Scientist: Which surface of the target, a DUF6881 domain-containing protein from Ponticaulis sp., does this nanobody cover?

The target sequence is: MADYLAVSWRHDFEEEPDLIYYEVQEDSSVTRMVEHFKDGALVRDNLELATAREDSETPLTCLCGGQFPAADKIDQVMKPPQFDVKPIAPRRFEGLFRAARNKD

The starting nanobody is: QVQLVESGGGLVRPGGSLRLSCAASGSISSGYNMGWYRQAPGKQRELVARISPFGDLDYADSVKGRFTISRDNAKNAVYLQMNSLKPEDTAVYYCNAEHVVRPGEEYWGQGTQVTVSS

Modelled complex:
Amino acid sequence: MADYLAVSWRHDFEEEPDLIYYEVQEDSSVTRMVEHFKDGALVRDNLELATAREDSETPLTCLCGGQFPAADKIDQVMKPPQFDVKPIAPRRFEGLFRAARNKD
Amino acid sequence: QVQLVESGGGLVRPGGSLRLSCAASGSISSGYNMGWYRQAPGKQRELVARISPFGDLDYADSVKGRFTISRDNAKNAVYLQMNSLKPEDTAVYYCNAEHVVRPGEEYWGQGTQVTVSS
Repeated sequence: MADYLAVSWRHDFEEEPDLIYYEVQEDSSVTRMVEHFKDGALVRDNLELATAREDSETPLTCLCGGQFPAADKIDQVMKPPQFDVKPIAPRRFEGLFRAARNKD
Repeated sequence: QVQLVESGGGLVRPGGSLRLSCAASGSISSGYNMGWYRQAPGKQRELVARISPFGDLDYADSVKGRFTISRDNAKNAVYLQMNSLKPEDTAVYYCNAEHVVRPGEEYWGQGTQVTVSS
């Protein structure tokens, strides 16, 4: 079954998200994600939407389908305290995904 | 969207030095790990050096003390200073950019050849 994770990311980059939500499959693939930006915007993506956008006049770059780090490598890749990785309930992810907009 | 173009490769004698450059289109100052990988004929591509947007460095054991990665955000560029070159450093060197939180958002350059021979 899929795991649902929230990653808090501390940084001073104005145009990067500060909280990211992932739907992660048993093979570590990311199939859906939601990015929270510092202005409060929620932006979502999934593999099916990303494929459809690649055929449009304005392709978007929020990529799913890559791999989330394996459990034994999380602290190397998403190092505390810059990153904080926590599980979230599937129903919370669904609410965030529904509330989010597709990247323009 | 990030496009990466490497330069600075060439033929050099053992013990010599080269400086590779990677020019990026778009901003690479935020959100991307930048790195250099290399691939010799018949071998798998391997990490040489990586620099995070937060300044964390990672080097392959075979190049520690000889190679230095750096980034210059004003020039939108990443560099690899290669000193004390050995024949086993011969490979195609690739620049890489990988987003720190968007898995699968990764860009590669086309590569630059480095040949170390007598």

Colleague: It covers strands bearing the target's Trp9, Ile20, Tyr22, Glu35 and Phe83, and neighboring loops bearing Phe13, Glu16 and Gly66. All structures and binding effects here are computed, not measured. Numbering is sequential along each chain, with no antibody scheme.

Scientist: The binder's Arg102, in CDR3, forms salt bridges with the target's Glu16 and Glu35. What is the predicted effect of Arg102→Val on binding?

Colleague: Negative. Valine rests against the target's Met33 and Cys62, which probably cannot make up for leaving two acidic side chains without their positive partner.

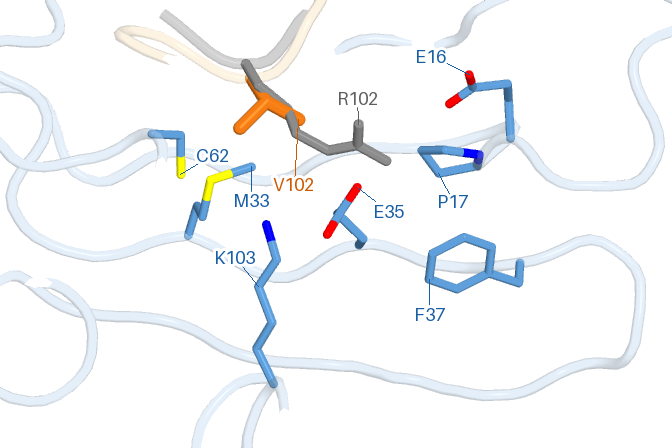
Arg102→Val near the target's Glu16, Met33 and Glu35, with the old side chain gray, the new one orange and target residues blue. In every panel, a dashed line is a polar contact in that particular model; the text goes by what most predictions agree on, which may be fewer bonds.

Scientist: Gly104 in CDR3 only grazes the target's Leu63 and Gly66. Is Gly104→Leu predicted to bind worse than the current lead, our starting design?

Colleague: Yes, worse. Leucine adds contact with the target's Cys62, Gly65 and Gly66, but the binder's loop may need glycine's flexibility or small size.

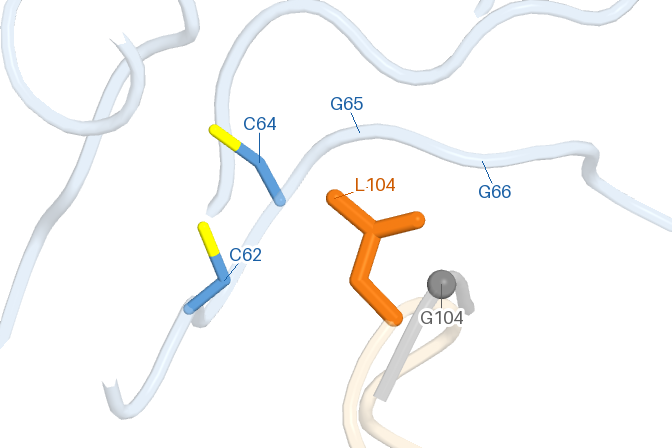
Gly104→Leu beside the target's Cys62, Gly65 and Gly66.

Scientist: Ser30 in CDR1 touches the target's Phe13 and hydrogen-bonds to Glu16. Would Ser30→Val be expected to mature affinity?

Colleague: No, predicted affinity stays about flat, so serine remains. Valine keeps the Phe13 contact without the hydrogen bond, suggesting that bond is dispensable.

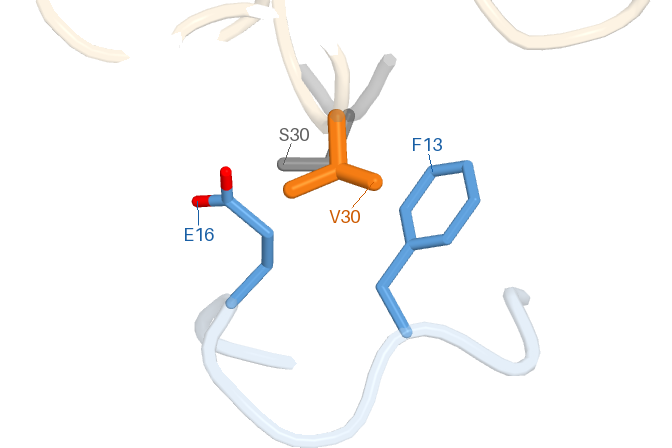
Ser30→Val beside the target's Phe13 and Glu16.

Scientist: Val100 in CDR3 sits against the target's Trp9 and Phe83. What does Val100→Trp do to modelled binding?

Colleague: The effect is strongly negative. Tryptophan keeps both partners and hydrogen-bonds to the target's Val77 backbone, but the binder's Phe54 loses Phe83. The bulky ring probably crowds this shared patch.

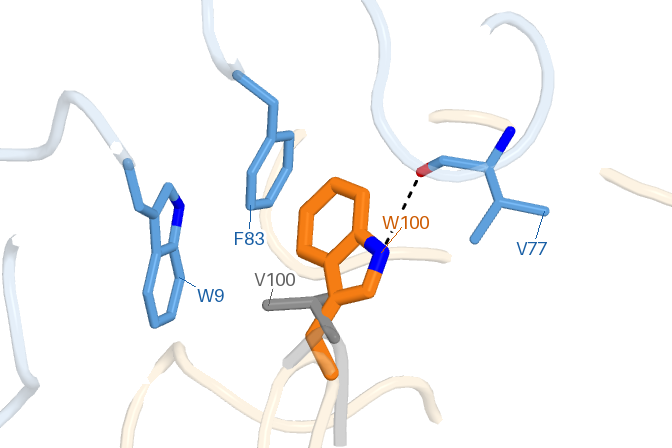
Val100→Trp among the target's Trp9, Val77 and Phe83.

Scientist: Ser30→Arg/Arg102→Tyr replaces both the serine by the target's Phe13 and Glu16 and the arginine bridging Glu16 and Glu35. Is predicted binding worse?

Colleague: Yes, far worse. No reliable binding arrangement emerges, so new contacts are unknown. Losing the salt bridges plausibly contributes, but the two effects cannot be separated.

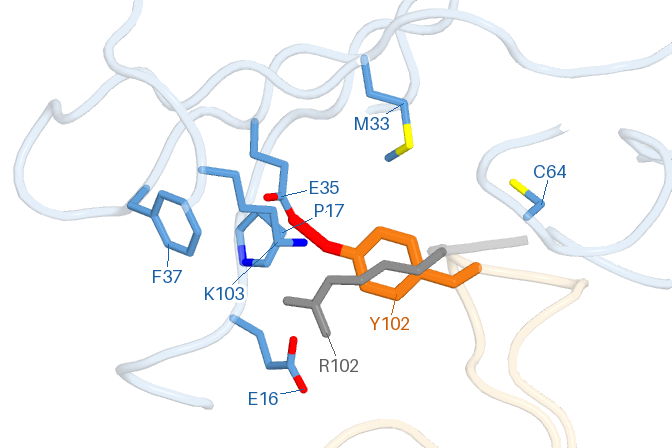
Arg102→Tyr near the target's Glu16, Met33 and Glu35.

Scientist: Pro103 in CDR3 lies against the target's Tyr22, Val30 and Gly66. Is Pro103→Phe an affinity-maturing change?

Colleague: Yes, predicted affinity improves, making this the current lead. Phenylalanine contacts the target's Tyr22, Gly66, Gln67, Phe68, Pro69 and Met78, and its backbone hydrogen-bonds to Gly66's. The ring likely fills a hydrophobic hollow that proline could not span.

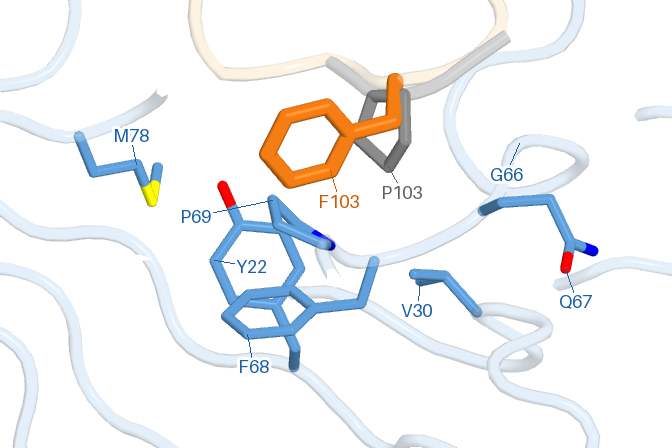
Pro103→Phe among the target's Tyr22, Phe68, Pro69 and Met78.

Scientist: With the binder's Phe103 now spanning the target's Tyr22 to Met78, what is the computed effect of Phe103→Ala?

Colleague: Strongly negative. Alanine reaches only the target's Val30 and Gly66, supporting the idea that the buried ring supplies the gain.

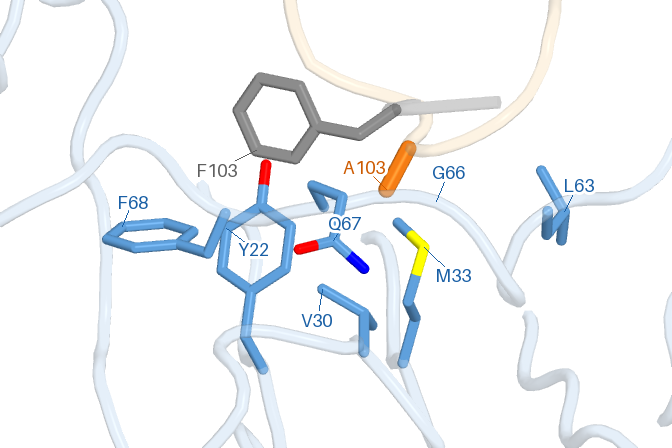
Phe103→Ala near the target's Tyr22, Val30 and Gly66.

Scientist: Phe54 in CDR2 touches the target's Trp9, Phe13, Gln82 and Phe83. Is Phe54→Tyr expected to bind worse than the current lead?

Colleague: No, they're comparable in the prediction, and the lead stands. Tyrosine hydrogen-bonds to Trp9 and keeps Gln82, perhaps offsetting the aromatic packing it gives up.

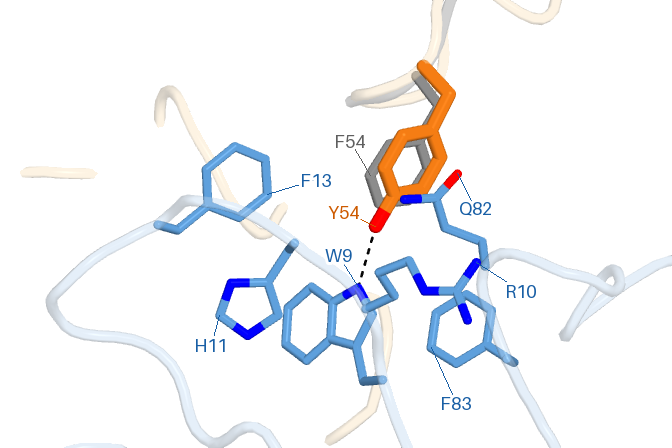
Phe54→Tyr near the target's Trp9, Gln82 and Phe83.

Scientist: In CDR3, Val100 touches the target's Trp9, while Val101 contacts Trp9, Ile20 and Phe83 and makes a backbone hydrogen bond to Tyr22. Would Val100→Glu/Val101→Ala mature affinity?

Colleague: No, predicted affinity erodes sharply. Both still touch Trp9 and the backbone bond survives, but alanine loses Ile20 and Phe83, and the binder's Arg102 leaves the target's Leu63. Reduced packing or a charge on a hydrophobic patch could each be responsible.

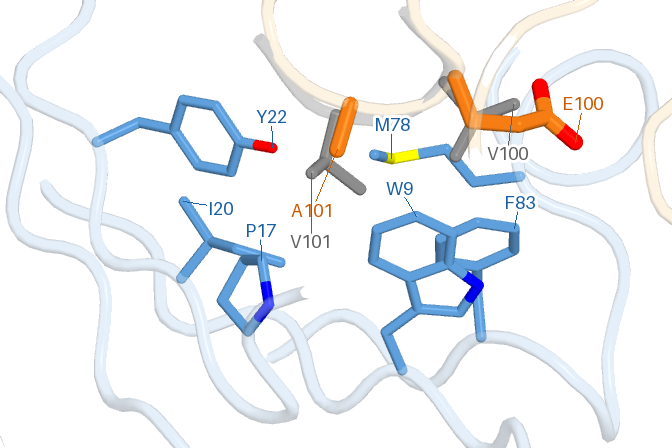
Val100→Glu/Val101→Ala near the target's Trp9, Ile20 and Phe83.

Scientist: Back to the binder's Phe54, against the target's Trp9, Phe13, Gln82 and Phe83. What is the predicted effect of Phe54→His?

Colleague: Positive. This becomes the current lead, although CDR3 loses contacts with the target's Phe83 and Leu63 and its backbone bond to Gly66. Histidine hydrogen-bonds to Trp9 and touches His11 and Gln82. Tyrosine also bonded to Trp9, so the advantage may lie in the smaller ring's fit beside His11.

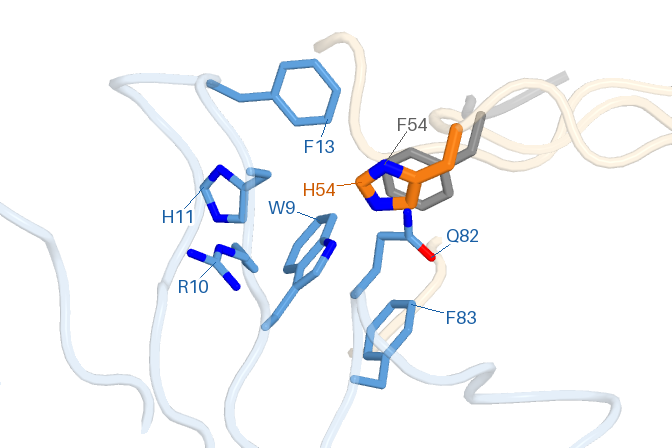
Phe54→His near the target's Trp9, His11 and Gln82.

Scientist: Ser29 in CDR1 touches the target's Glu15 and hydrogen-bonds to Glu16, and the binder's Phe103 occupies its hollow. Is Ser29→Thr/Phe103→Tyr worse in the model?

Colleague: Yes, worse. Threonine keeps serine's contacts and adds packing against Glu16, while tyrosine keeps all the ring's partners. Burying a hydroxyl might cost something, but the contacts don't explain the drop.

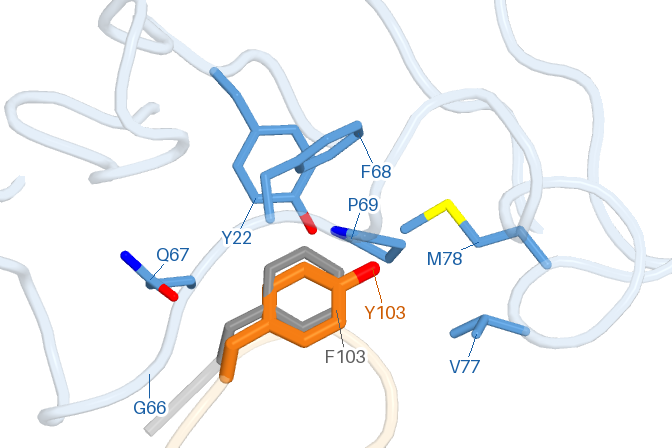
Phe103→Tyr among the target's Tyr22, Phe68, Pro69 and Met78.

Scientist: His54→Asn/Phe103→Ala replaces the ring bonded to the target's Trp9 and the ring between Tyr22 and Met78. Is that affinity-maturing?

Colleague: No, predicted affinity falls steeply, and the binder cannot be placed with confidence. The alanine substitution alone was very costly earlier, so this says little about asparagine.

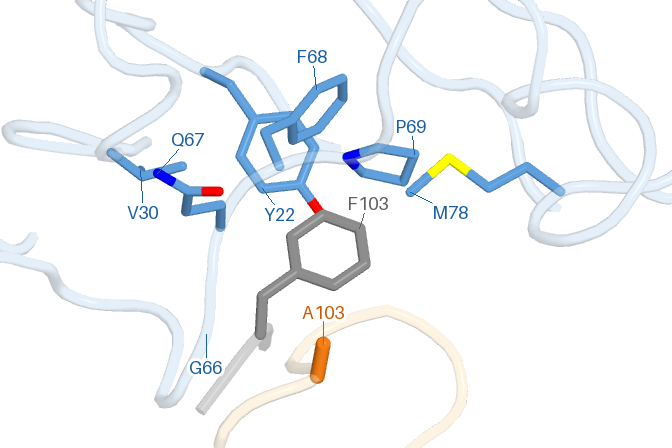
Phe103→Ala near the target's Tyr22, Phe68 and Met78.

Scientist: Glu105 in CDR3 touches the target's Thr61. What is the modelled effect of Glu105→Ala?

Colleague: Neutral, so glutamate stays. Alanine has no lasting contact, while the binder's His54 and His99 gain packing on the target's Trp9, and Ser30 gains a backbone bond to Glu16. The Thr61 contact seems peripheral.

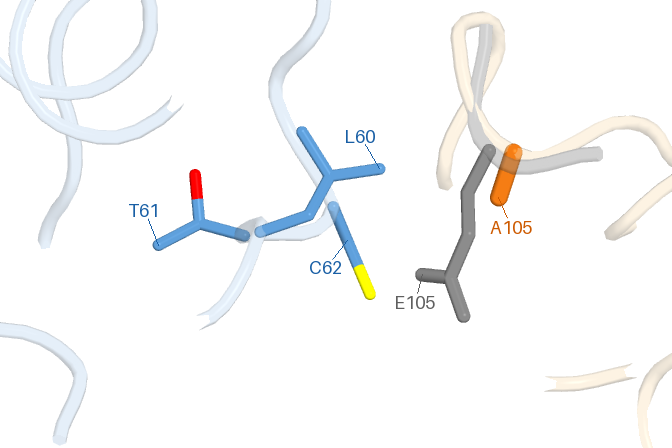
Glu105→Ala beside the target's Leu60, Thr61 and Cys62.

Scientist: Gly31 in CDR1 brushes the target's Trp9, Phe13 and Glu16, and Gly104 brushes Gly66. Is Gly31→Asn/Gly104→Tyr predicted to bind worse?

Colleague: Yes, much worse. Asparagine touches Phe13 and hydrogen-bonds to Glu16, and tyrosine bonds to the target's Asp45. However, the binder's Ser29 loses Glu15 and Glu16, and its Pro53 loses Phe13. Either new side chain may shift the loops.

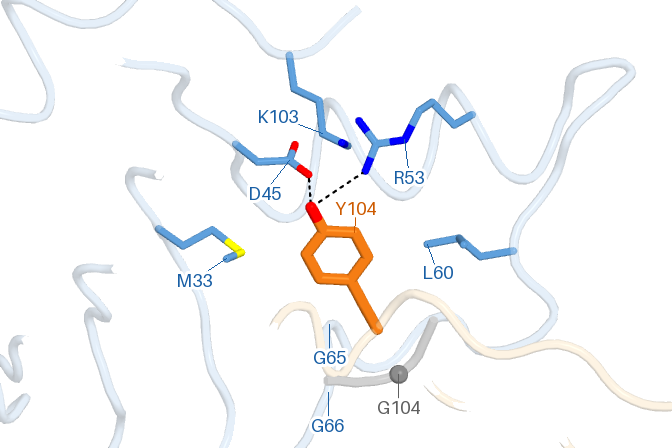
Gly104→Tyr near the target's Asp45, Gly65 and Gly66.

Scientist: The binder's His54 meets the target's Trp9, His11 and Gln82, and Gly104 lies lightly against Gly66. Would His54→Tyr/Gly104→Asn mature affinity?

Colleague: No, computed affinity erodes. Tyrosine keeps the Trp9 bond but trades His11 for Phe83. Asparagine bonds to the target's Cys64 backbone and touches Gly65. Earlier designs suggest that giving up either histidine or glycine could cost.

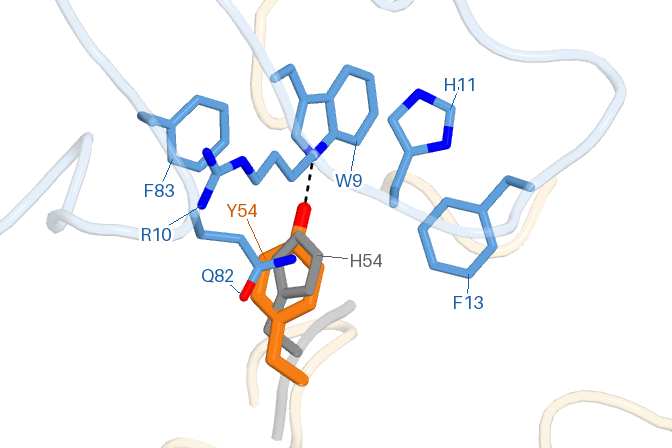
His54→Tyr near the target's Trp9, His11, Gln82 and Phe83.

Scientist: The binder's Ser29 contacts the target's Glu15 and Glu16, while Leu57 in CDR2 has no stable partner. What is the predicted effect of Ser29→Val/Leu57→Ile?

Colleague: Positive, and the pair joins the current lead. Neither new residue holds a target contact, though the binder's Ile28 now rests on Glu15. The loops may settle differently, but neither substitution can be credited alone.

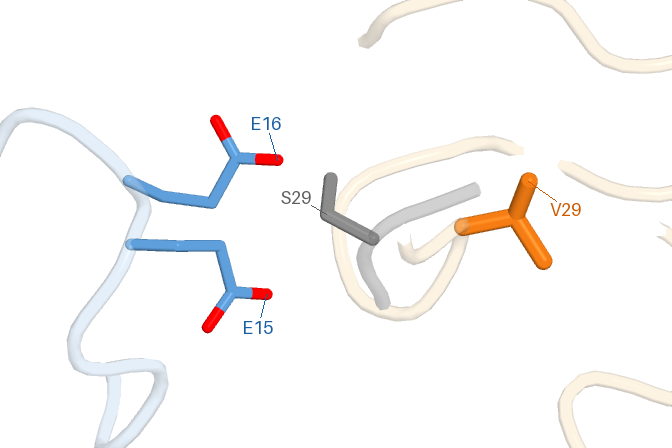
Ser29→Val near the target's Glu15 and Glu16.

Scientist: With Ile28 of CDR1 on the target's Glu15 and the binder's Phe103 in its hollow, is Ile28→His/Phe103→Ser expected to be worse?

Colleague: Yes, predicted binding is weaker. Histidine keeps Glu15, but serine touches only the target's Gly66. Emptying the hollow is the likelier cause, though it isn't isolated here.

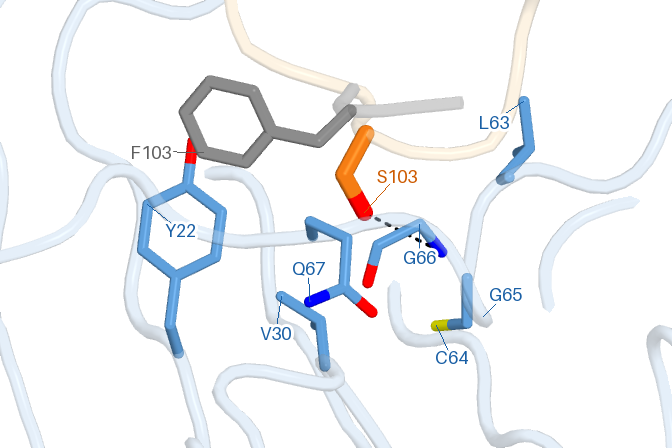
Phe103→Ser near the target's Tyr22, Val30 and Gly66.

Scientist: Would Phe103→Ile, again replacing the ring between the target's Tyr22 and Met78, count as affinity-maturing?

Colleague: No, modelled affinity drops sharply. Isoleucine keeps Tyr22, Gly66 and Phe68 and gains a backbone bond to Tyr22, but misses Gln67, Pro69 and Met78. The binder's Ile28 also leaves Glu15. Shape and reach apparently matter beyond hydrophobicity.

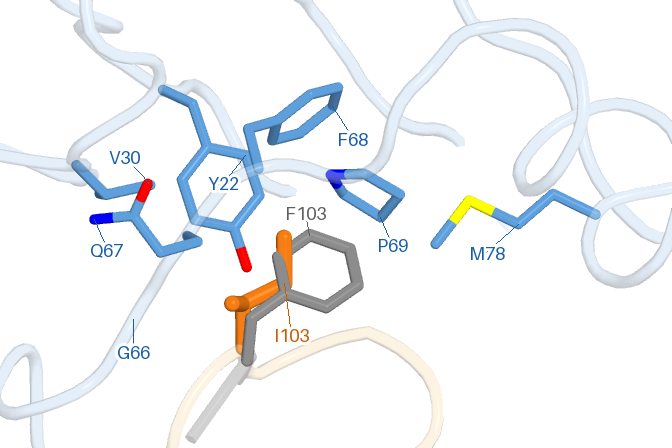
Phe103→Ile among the target's Tyr22, Phe68, Pro69 and Met78.

Scientist: Tyr32 in CDR1 only skims the target's Glu16. What is the predicted effect of Tyr32→Arg?

Colleague: Negative. Arginine also just skims Glu16, forming no salt bridge, and the binder's Ile28 loses Glu15. Tyrosine may help hold CDR1 in shape.

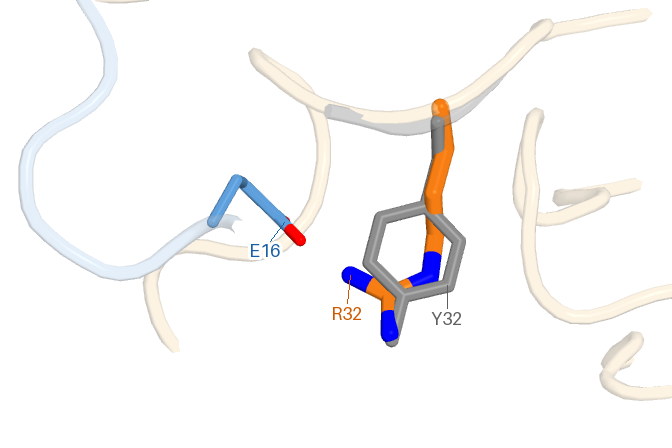
Tyr32→Arg beside the target's Glu16.

Scientist: Which design comes out best overall?

Colleague: The one carrying Ser29→Val/Phe54→His/Leu57→Ile/Pro103→Phe. It is predicted to bind far better than the start, with a confidently modelled interface.

Its sequence is: QVQLVESGGGLVRPGGSLRLSCAASGSIVSGYNMGWYRQAPGKQRELVARISPHGDIDYADSVKGRFTISRDNAKNAVYLQMNSLKPEDTAVYYCNAEHVVRFGEEYWGQGTQVTVSS

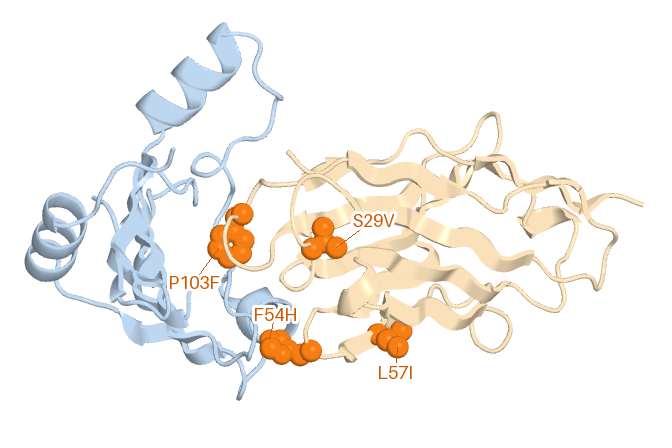
The final complex, with the target pale blue, the binder pale orange and side chains that differ from the start as orange spheres.

Scientist: So what does this target want from a binder?

Colleague: The predictions favor a CDR3 with compact hydrophobic residues at 100 and 101 against the target's Trp9, Ile20 and Phe83, arginine at 102 between Glu16 and Glu35, phenylalanine at 103 reaching from Tyr22 to Met78, and glycine at 104. In CDR2 they favor a small polar ring, histidine, at 54 beside the target's Trp9 and His11. Binder positions 30 and 105 appear more forgiving, and Val29 with Ile57 helps as a pair.

They argue against bulk at binder position 100, losing the charge at 102, shrinking the ring at 103, or replacing Tyr32 with arginine. Extra contacts alone are a poor guide: every design that replaces Gly104 gains some there, yet each is predicted to bind worse.